Engineer: The target is a bacterial HTH arsR-type domain-containing protein.

Target sequence: MESVFHALAHPARRQALRYLARESLTAGDLAARFDAAAPTMSRHFSILKEADLIREERRGTSRVYSLNASLAEEVLASVMTLLAIEKDAPE

Starting minibinder: QKKIYKKLIKKLKKNKKNTVHPKKKKKIKFTKEQKQIIDKQAKKIRPVVRQALSKGGSPPDIIAVIIKAVELIEKIEAAIEEEEKKQKQ

Co-folded model of the target and the binder:
Amino acid sequence: MESVFHALAHPARRQALRYLARESLTAGDLAARFDAAAPTMSRHFSILKEADLIREERRGTSRVYSLNASLAEEVLASVMTLLAIEKDAPE
Amino acid sequence: QKKIYKKLIKKLKKNKKNTVHPKKKKKIKFTKEQKQIIDKQAKKIRPVVRQALSKGGSPPDIIAVIIKAVELIEKIEAAIEEEEKKQKQ
């Protein structure tokens, strides 16, 4: 969980998750959504992958990233607990 | 920027490590003013969380709530840090 919050500490990584929440994207297509240099974006994606927030699938020579929805749900639960929000949440 | 966020995460991580049982934790030592800041921020995110969950908790909604919560945590972290400096002065 600590590595997940570290991965969320950068705005670019948060925006990458926003993109991947809607669709899987190749590394190139995801990086193209940003103004940063390609090596910078590759590092951001590595940090997200190391935190298990995104998954990588190889399709030929391309890398396709997708959101790890199960971990995202765990992160949501942790955030709600940290902010004491769950008290009246419907279950 | 990242230093402040890491401090809050370390503090919250310690609380999470102790959450084998329910949230019957001893209250963290916050001042009255810090508690008011936390309560205000929690009230702001509650409707966003409810709306996202009413939509079935789709990945885009979950990520949107997470991002909003991170932004609020940063505000809480800054306010607590400022309060702690004031107390040490």

Analyst: Every structure and binding change here is a computed prediction, unconfirmed by measurement.

Engineer: What's the binding verdict on serine in place of the binder's Gln1?

Analyst: Indifferent: no real change is predicted. Neither side chain keeps in touch with the target from this terminal loop position. The starting design remains the parent, our best so far.

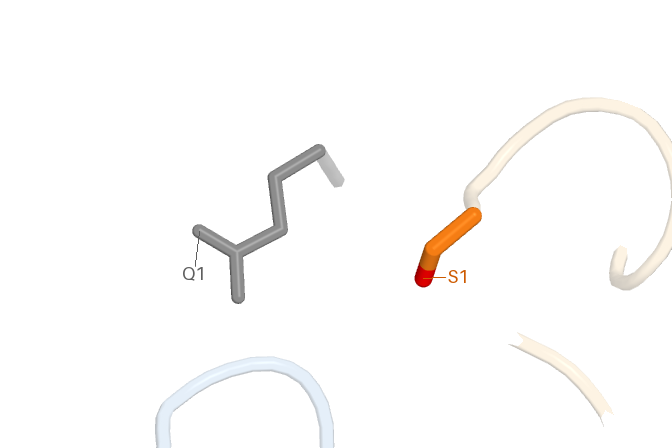
Serine replacing Gln1, with the old side chain gray, the new one orange and no target residue near enough to appear in blue. Throughout, dashed lines are the polar contacts of just the one model drawn; only those that persist from model to model count as bonds in the text.

Engineer: Do isoleucine in place of Leu8 and phenylalanine in place of Lys11 make the association less stable?

Analyst: No, it is predicted to become more stable. Neither position in the binder's first helix had a steady contact. Now both meet the target's Leu82, and Phe11 also reaches its Met1. Covering these hydrophobic residues plausibly outweighs the contacts lost elsewhere as the pose shifts, though neither mutation can be credited alone. This mutant becomes the parent.

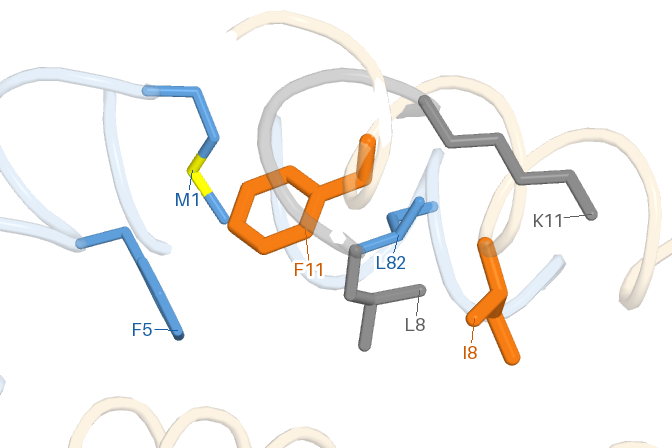
Isoleucine replacing Leu8 and phenylalanine replacing Lys11, with target Met1, Phe5 and Leu82.

Engineer: Is binding lost with asparagine in place of Lys7?

Analyst: No, a large gain is predicted. Lysine at this first-helix position simply lay against the target's Leu82. Asparagine keeps that contact and hydrogen-bonds to the backbone of target Thr81 and Leu82. Its short amide probably anchors the binder at the end of that target helix, where backbone groups lack partners. Asn7 is carried forward into the new parent.

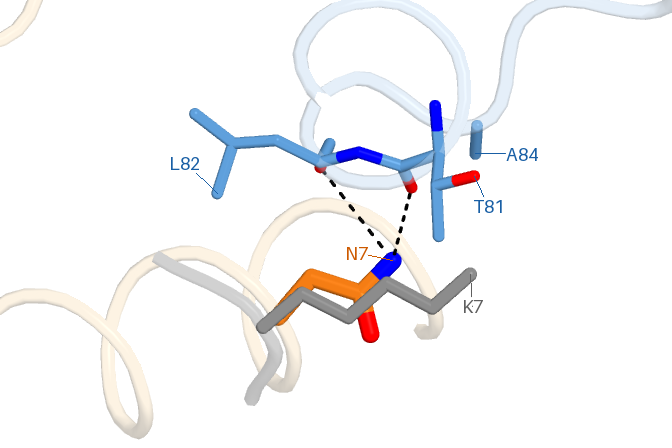
Asparagine replacing Lys7, with target Thr81, Leu82 and Ala84.

Engineer: Say whether glutamate in place of Pro60 raises binding.

Analyst: It doesn't; predicted binding falls sharply. Early in the binder's fourth helix, proline rests against target Ala21 and Arg22. Glutamate keeps both contacts and adds a salt bridge to Arg22, but the binder's Asn7 loses its hold. Proline's rigidity may matter more than a charge pair, so it stays.

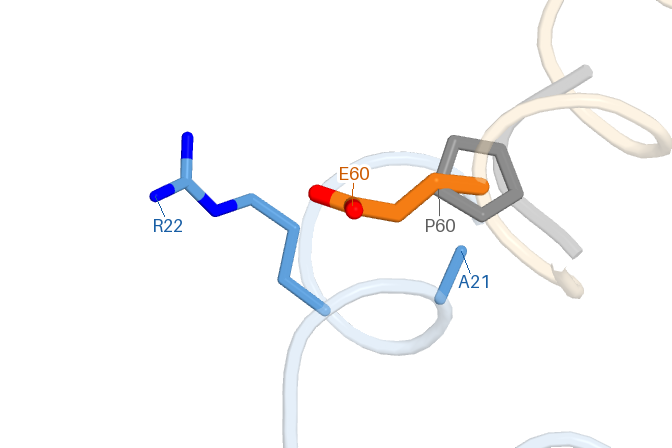
Glutamate replacing Pro60, with target Ala21 and Arg22.

Engineer: Do valines in place of Ile4 and Ile63 give the target a stronger partner than the parent?

Analyst: No, a much weaker one is predicted. In the binder's first helix, position 4 still touches target Leu83; in its fourth, position 63 still meets target Leu17, Arg18, Ala21 and Leu67. The smaller valines may fill these spaces less well, but their effects can't be separated. Both isoleucines stay.

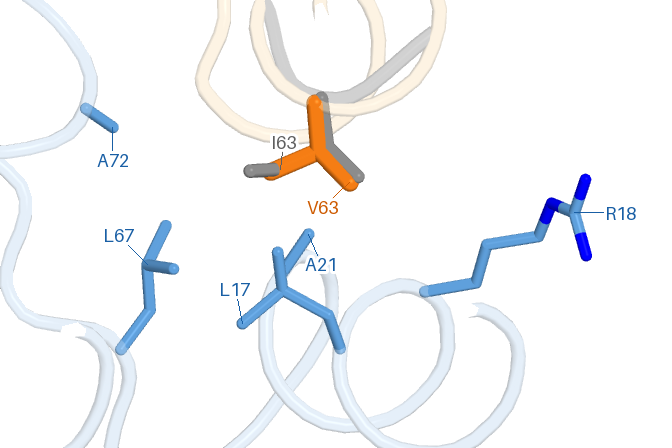
Valine replacing Ile63, with target Leu17, Arg18, Ala21, Leu67 and Ala72.

Engineer: Weaker or stronger: the binder with asparagine in place of Glu74?

Analyst: Neither, by prediction. This fourth-helix glutamate forms a salt bridge with target Arg14, whereas asparagine only grazes the target's Ala9 and Arg14. The bridge apparently adds little, perhaps because water competes for the charges. The parent is unchanged.

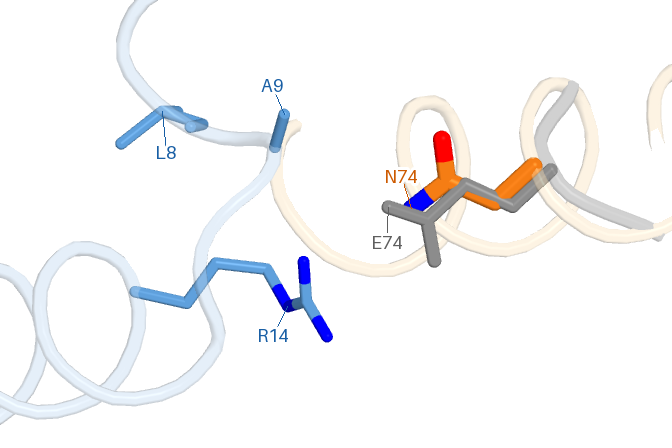
Asparagine replacing Glu74, with target Leu8, Ala9 and Arg14.

Engineer: What's the verdict on serine in place of Thr19 and lysine in place of Arg46?

Analyst: Indifferent: predicted binding is about the same. Binder position 19, in a loop, has no lasting target contact either way. In the third helix, lysine leans on target Ile85 as arginine did, presumably through a similar flexible stem. Neither mutation is kept.

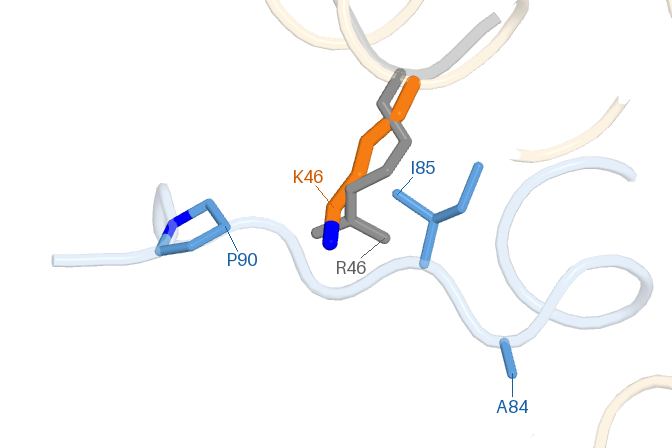
Lysine replacing Arg46, with target Ala84, Ile85 and Pro90.

Engineer: Does valine in place of Ile67 make the association less stable?

Analyst: Yes, far less stable in the prediction. The binder's Ile67, in the fourth helix, lies against target Arg14 and Arg18, whose stems offer nonpolar surface. Valine touches both, but the pose shifts and binder Asn7 loses its hydrogen bonds. Isoleucine's exact shape may help seat the binder, and it stays.

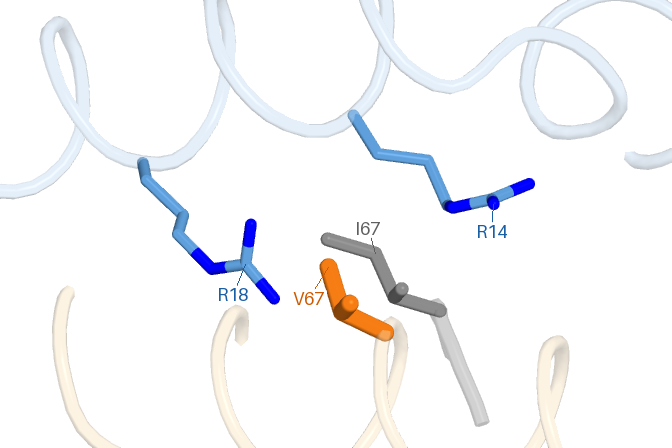
Valine replacing Ile67, with target Arg14 and Arg18.

Engineer: Is binding lost with glutamate in place of Ile67?

Analyst: Yes, predicted binding declines steeply. Glutamate still touches target Arg14 and now forms a salt bridge with Arg18, while the binder's Ile66 and Ala69 part from target Ala72 and Phe5, respectively. Complementary charge seems a poor substitute for isoleucine's fit. The parent stands.

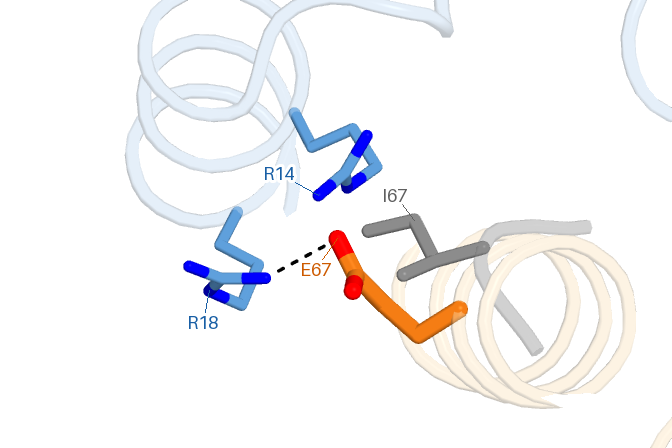
Glutamate replacing Ile67, with target Arg14 and Arg18.

Engineer: Say whether methionine in place of Ile67 raises binding.

Analyst: It doesn't; it is predicted to lower it greatly. Methionine reaches the same target arginines, yet the binder moves, its Ile4 leaves target Leu83, and its Asn7 hydrogen bonds break. Hydrophobicity alone appears insufficient here, so isoleucine remains.

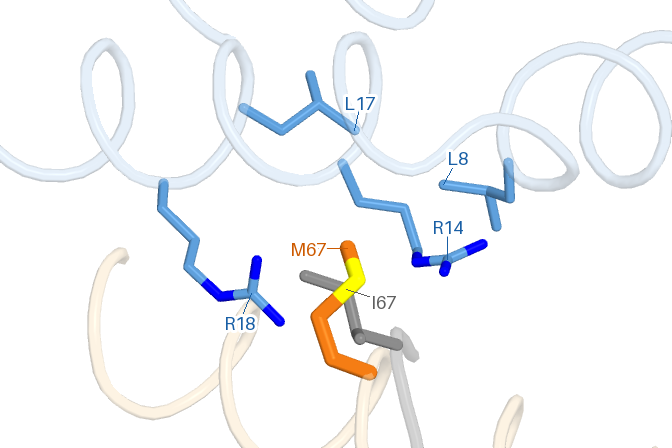
Methionine replacing Ile67, with target Leu8, Arg14, Leu17 and Arg18.

Engineer: Does methionine in place of Ile8 give the target a stronger partner?

Analyst: No, a far weaker one is expected. Both side chains touch target Leu82, but with methionine the pose changes, and nearby binder residues Ile4 and Asn7 lose their Leu83 contact and hydrogen bonds, respectively. A compact, branched side chain may position the first helix better. Ile8 stays.

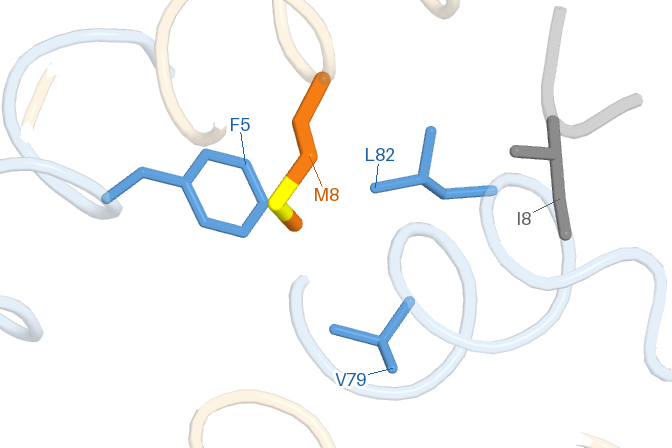
Methionine replacing Ile8, with target Phe5, Val79 and Leu82.

Engineer: Weaker or stronger: leucines in place of Ile4 and Val65?

Analyst: Much weaker, by prediction. Binder Leu65, in the fourth helix, keeps valine's contact with target Leu76, but Leu4 loses target Leu83. The pose shifts, and binder Phe11 leaves target Met1 and Glu2. Either mutation could be unseating the first helix, and neither is kept.

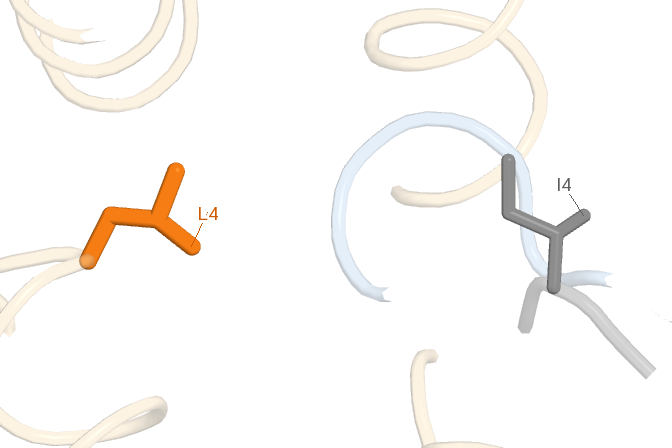
Leucine replacing Ile4, with no target residue close enough to draw.

Engineer: What's the verdict on tryptophan in place of Asn7?

Analyst: Unfavorable: much weaker predicted binding. Tryptophan lies against target Phe5 and Leu82 but gives up asparagine's hydrogen bonds, and the binder's Ile8 loses target Leu82. Like the original lysine, it suggests that contact alone is worth less than reaching the target's backbone. Asn7 stays.

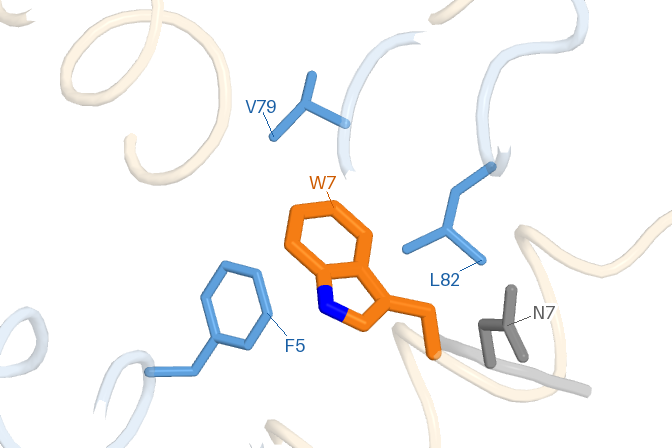
Tryptophan replacing Asn7, with target Phe5, Val79 and Leu82.

Engineer: Does tyrosine in place of Ile67 make the association less stable?

Analyst: Yes, it is predicted to be far less stable. The mutant has no reliable modelled placement, so its contacts can't explain the result. The ring may fit poorly where isoleucine meets the target's arginines. The parent is retained.

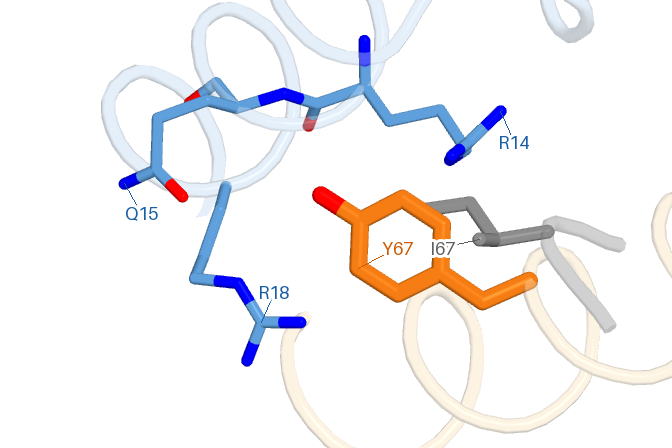
Tyrosine replacing Ile67, with target Arg14, Gln15 and Arg18.

Engineer: Is binding lost with methionine in place of Ile63?

Analyst: Yes, a large decline is predicted. Methionine keeps target Leu17, Ala21 and Leu67 but loses Arg18. The binder shifts, and its Asn7 hydrogen bonds disappear. This largely hydrophobic pocket seems to suit isoleucine's size and branching, so Ile63 stays.

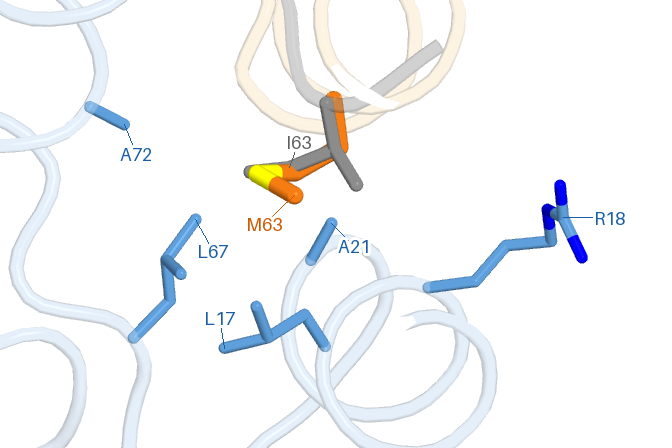
Methionine replacing Ile63, with target Leu17, Arg18, Ala21, Leu67 and Ala72.

Engineer: Say whether glutamine in place of Asn7, with aspartate in place of Pro60, raises binding.

Analyst: It doesn't; predicted binding drops heavily. The pose moves, and the longer Gln7 finds no steady target partner. Asp60 trades proline's snug contacts for a salt bridge with target Arg22. That echoes the glutamate mutant, but either mutation could be responsible here. Both are dropped.

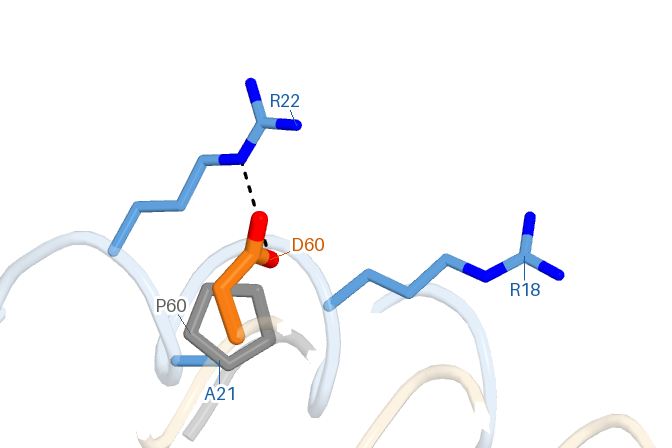
Aspartate replacing Pro60, with target Arg18, Ala21 and Arg22.

Engineer: Does tryptophan in place of Arg46 give the target a stronger partner?

Analyst: No, a much weaker one is predicted. Tryptophan still touches target Ile85, while the binder's Val49 loses target Met80. That hardly explains so large a drop, though with lysine tolerated, a slender, positive side chain may suit this spot. Arg46 stays.

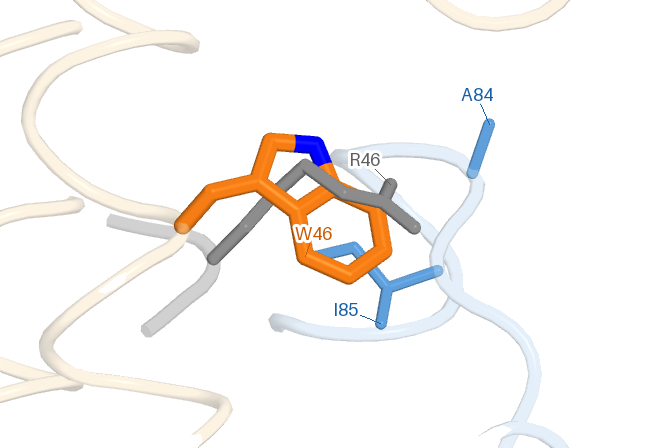
Tryptophan replacing Arg46, with target Ala84 and Ile85.

Engineer: Which design is best overall?

Analyst: The one carrying Asn7, Ile8 and Phe11. It has a confidently modelled interface and is predicted to bind far better than the start.

Final sequence: QKKIYKNIIKFLKKNKKNTVHPKKKKKIKFTKEQKQIIDKQAKKIRPVVRQALSKGGSPPDIIAVIIKAVELIEKIEAAIEEEEKKQKQ

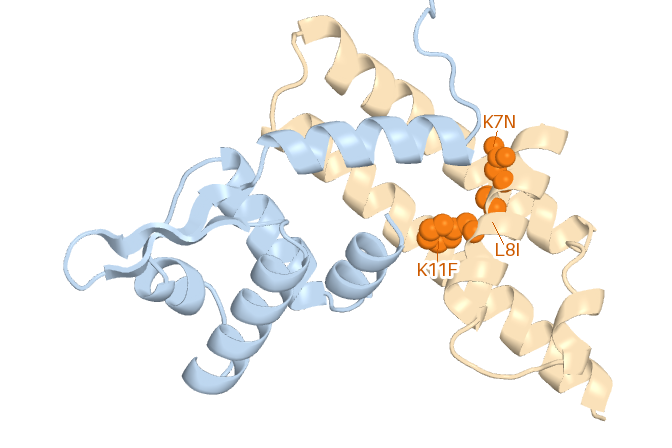
The final complex, with the target pale blue, the binder pale orange and the side chains that differ from the start as orange spheres.

Engineer: What does this target want from a binder?

Analyst: The predictions favor a close, mostly hydrophobic fit with a polar anchor. In the binder's first helix, that means Asn7 hydrogen-bonding to the backbone of target Thr81 and Leu82, Ile4 and Ile8 against target Leu83 and Leu82, and aromatic Phe11 across target Met1, Glu2, Phe5 and Leu82.

In the binder's fourth helix, they favor rigid Pro60 beside target Ala21 and Arg22, Ile63 in the pocket around target Leu17, and Ile67 along target Arg14 and Arg18. Nonpolar binder residues 62, 65, 66, 69, 70 and 73 extend that surface. Binder position 46 accepts arginine or lysine, and the Glu74 salt bridge appears dispensable.

They disfavor acidic residues at binder positions 60 and 67, even with target arginines nearby, bulky rings at 7, 46 and 67, and methionine at 8, 63 and 67. Even conservative mutations can be costly in the predictions, often coinciding with loss of the Asn7 anchor.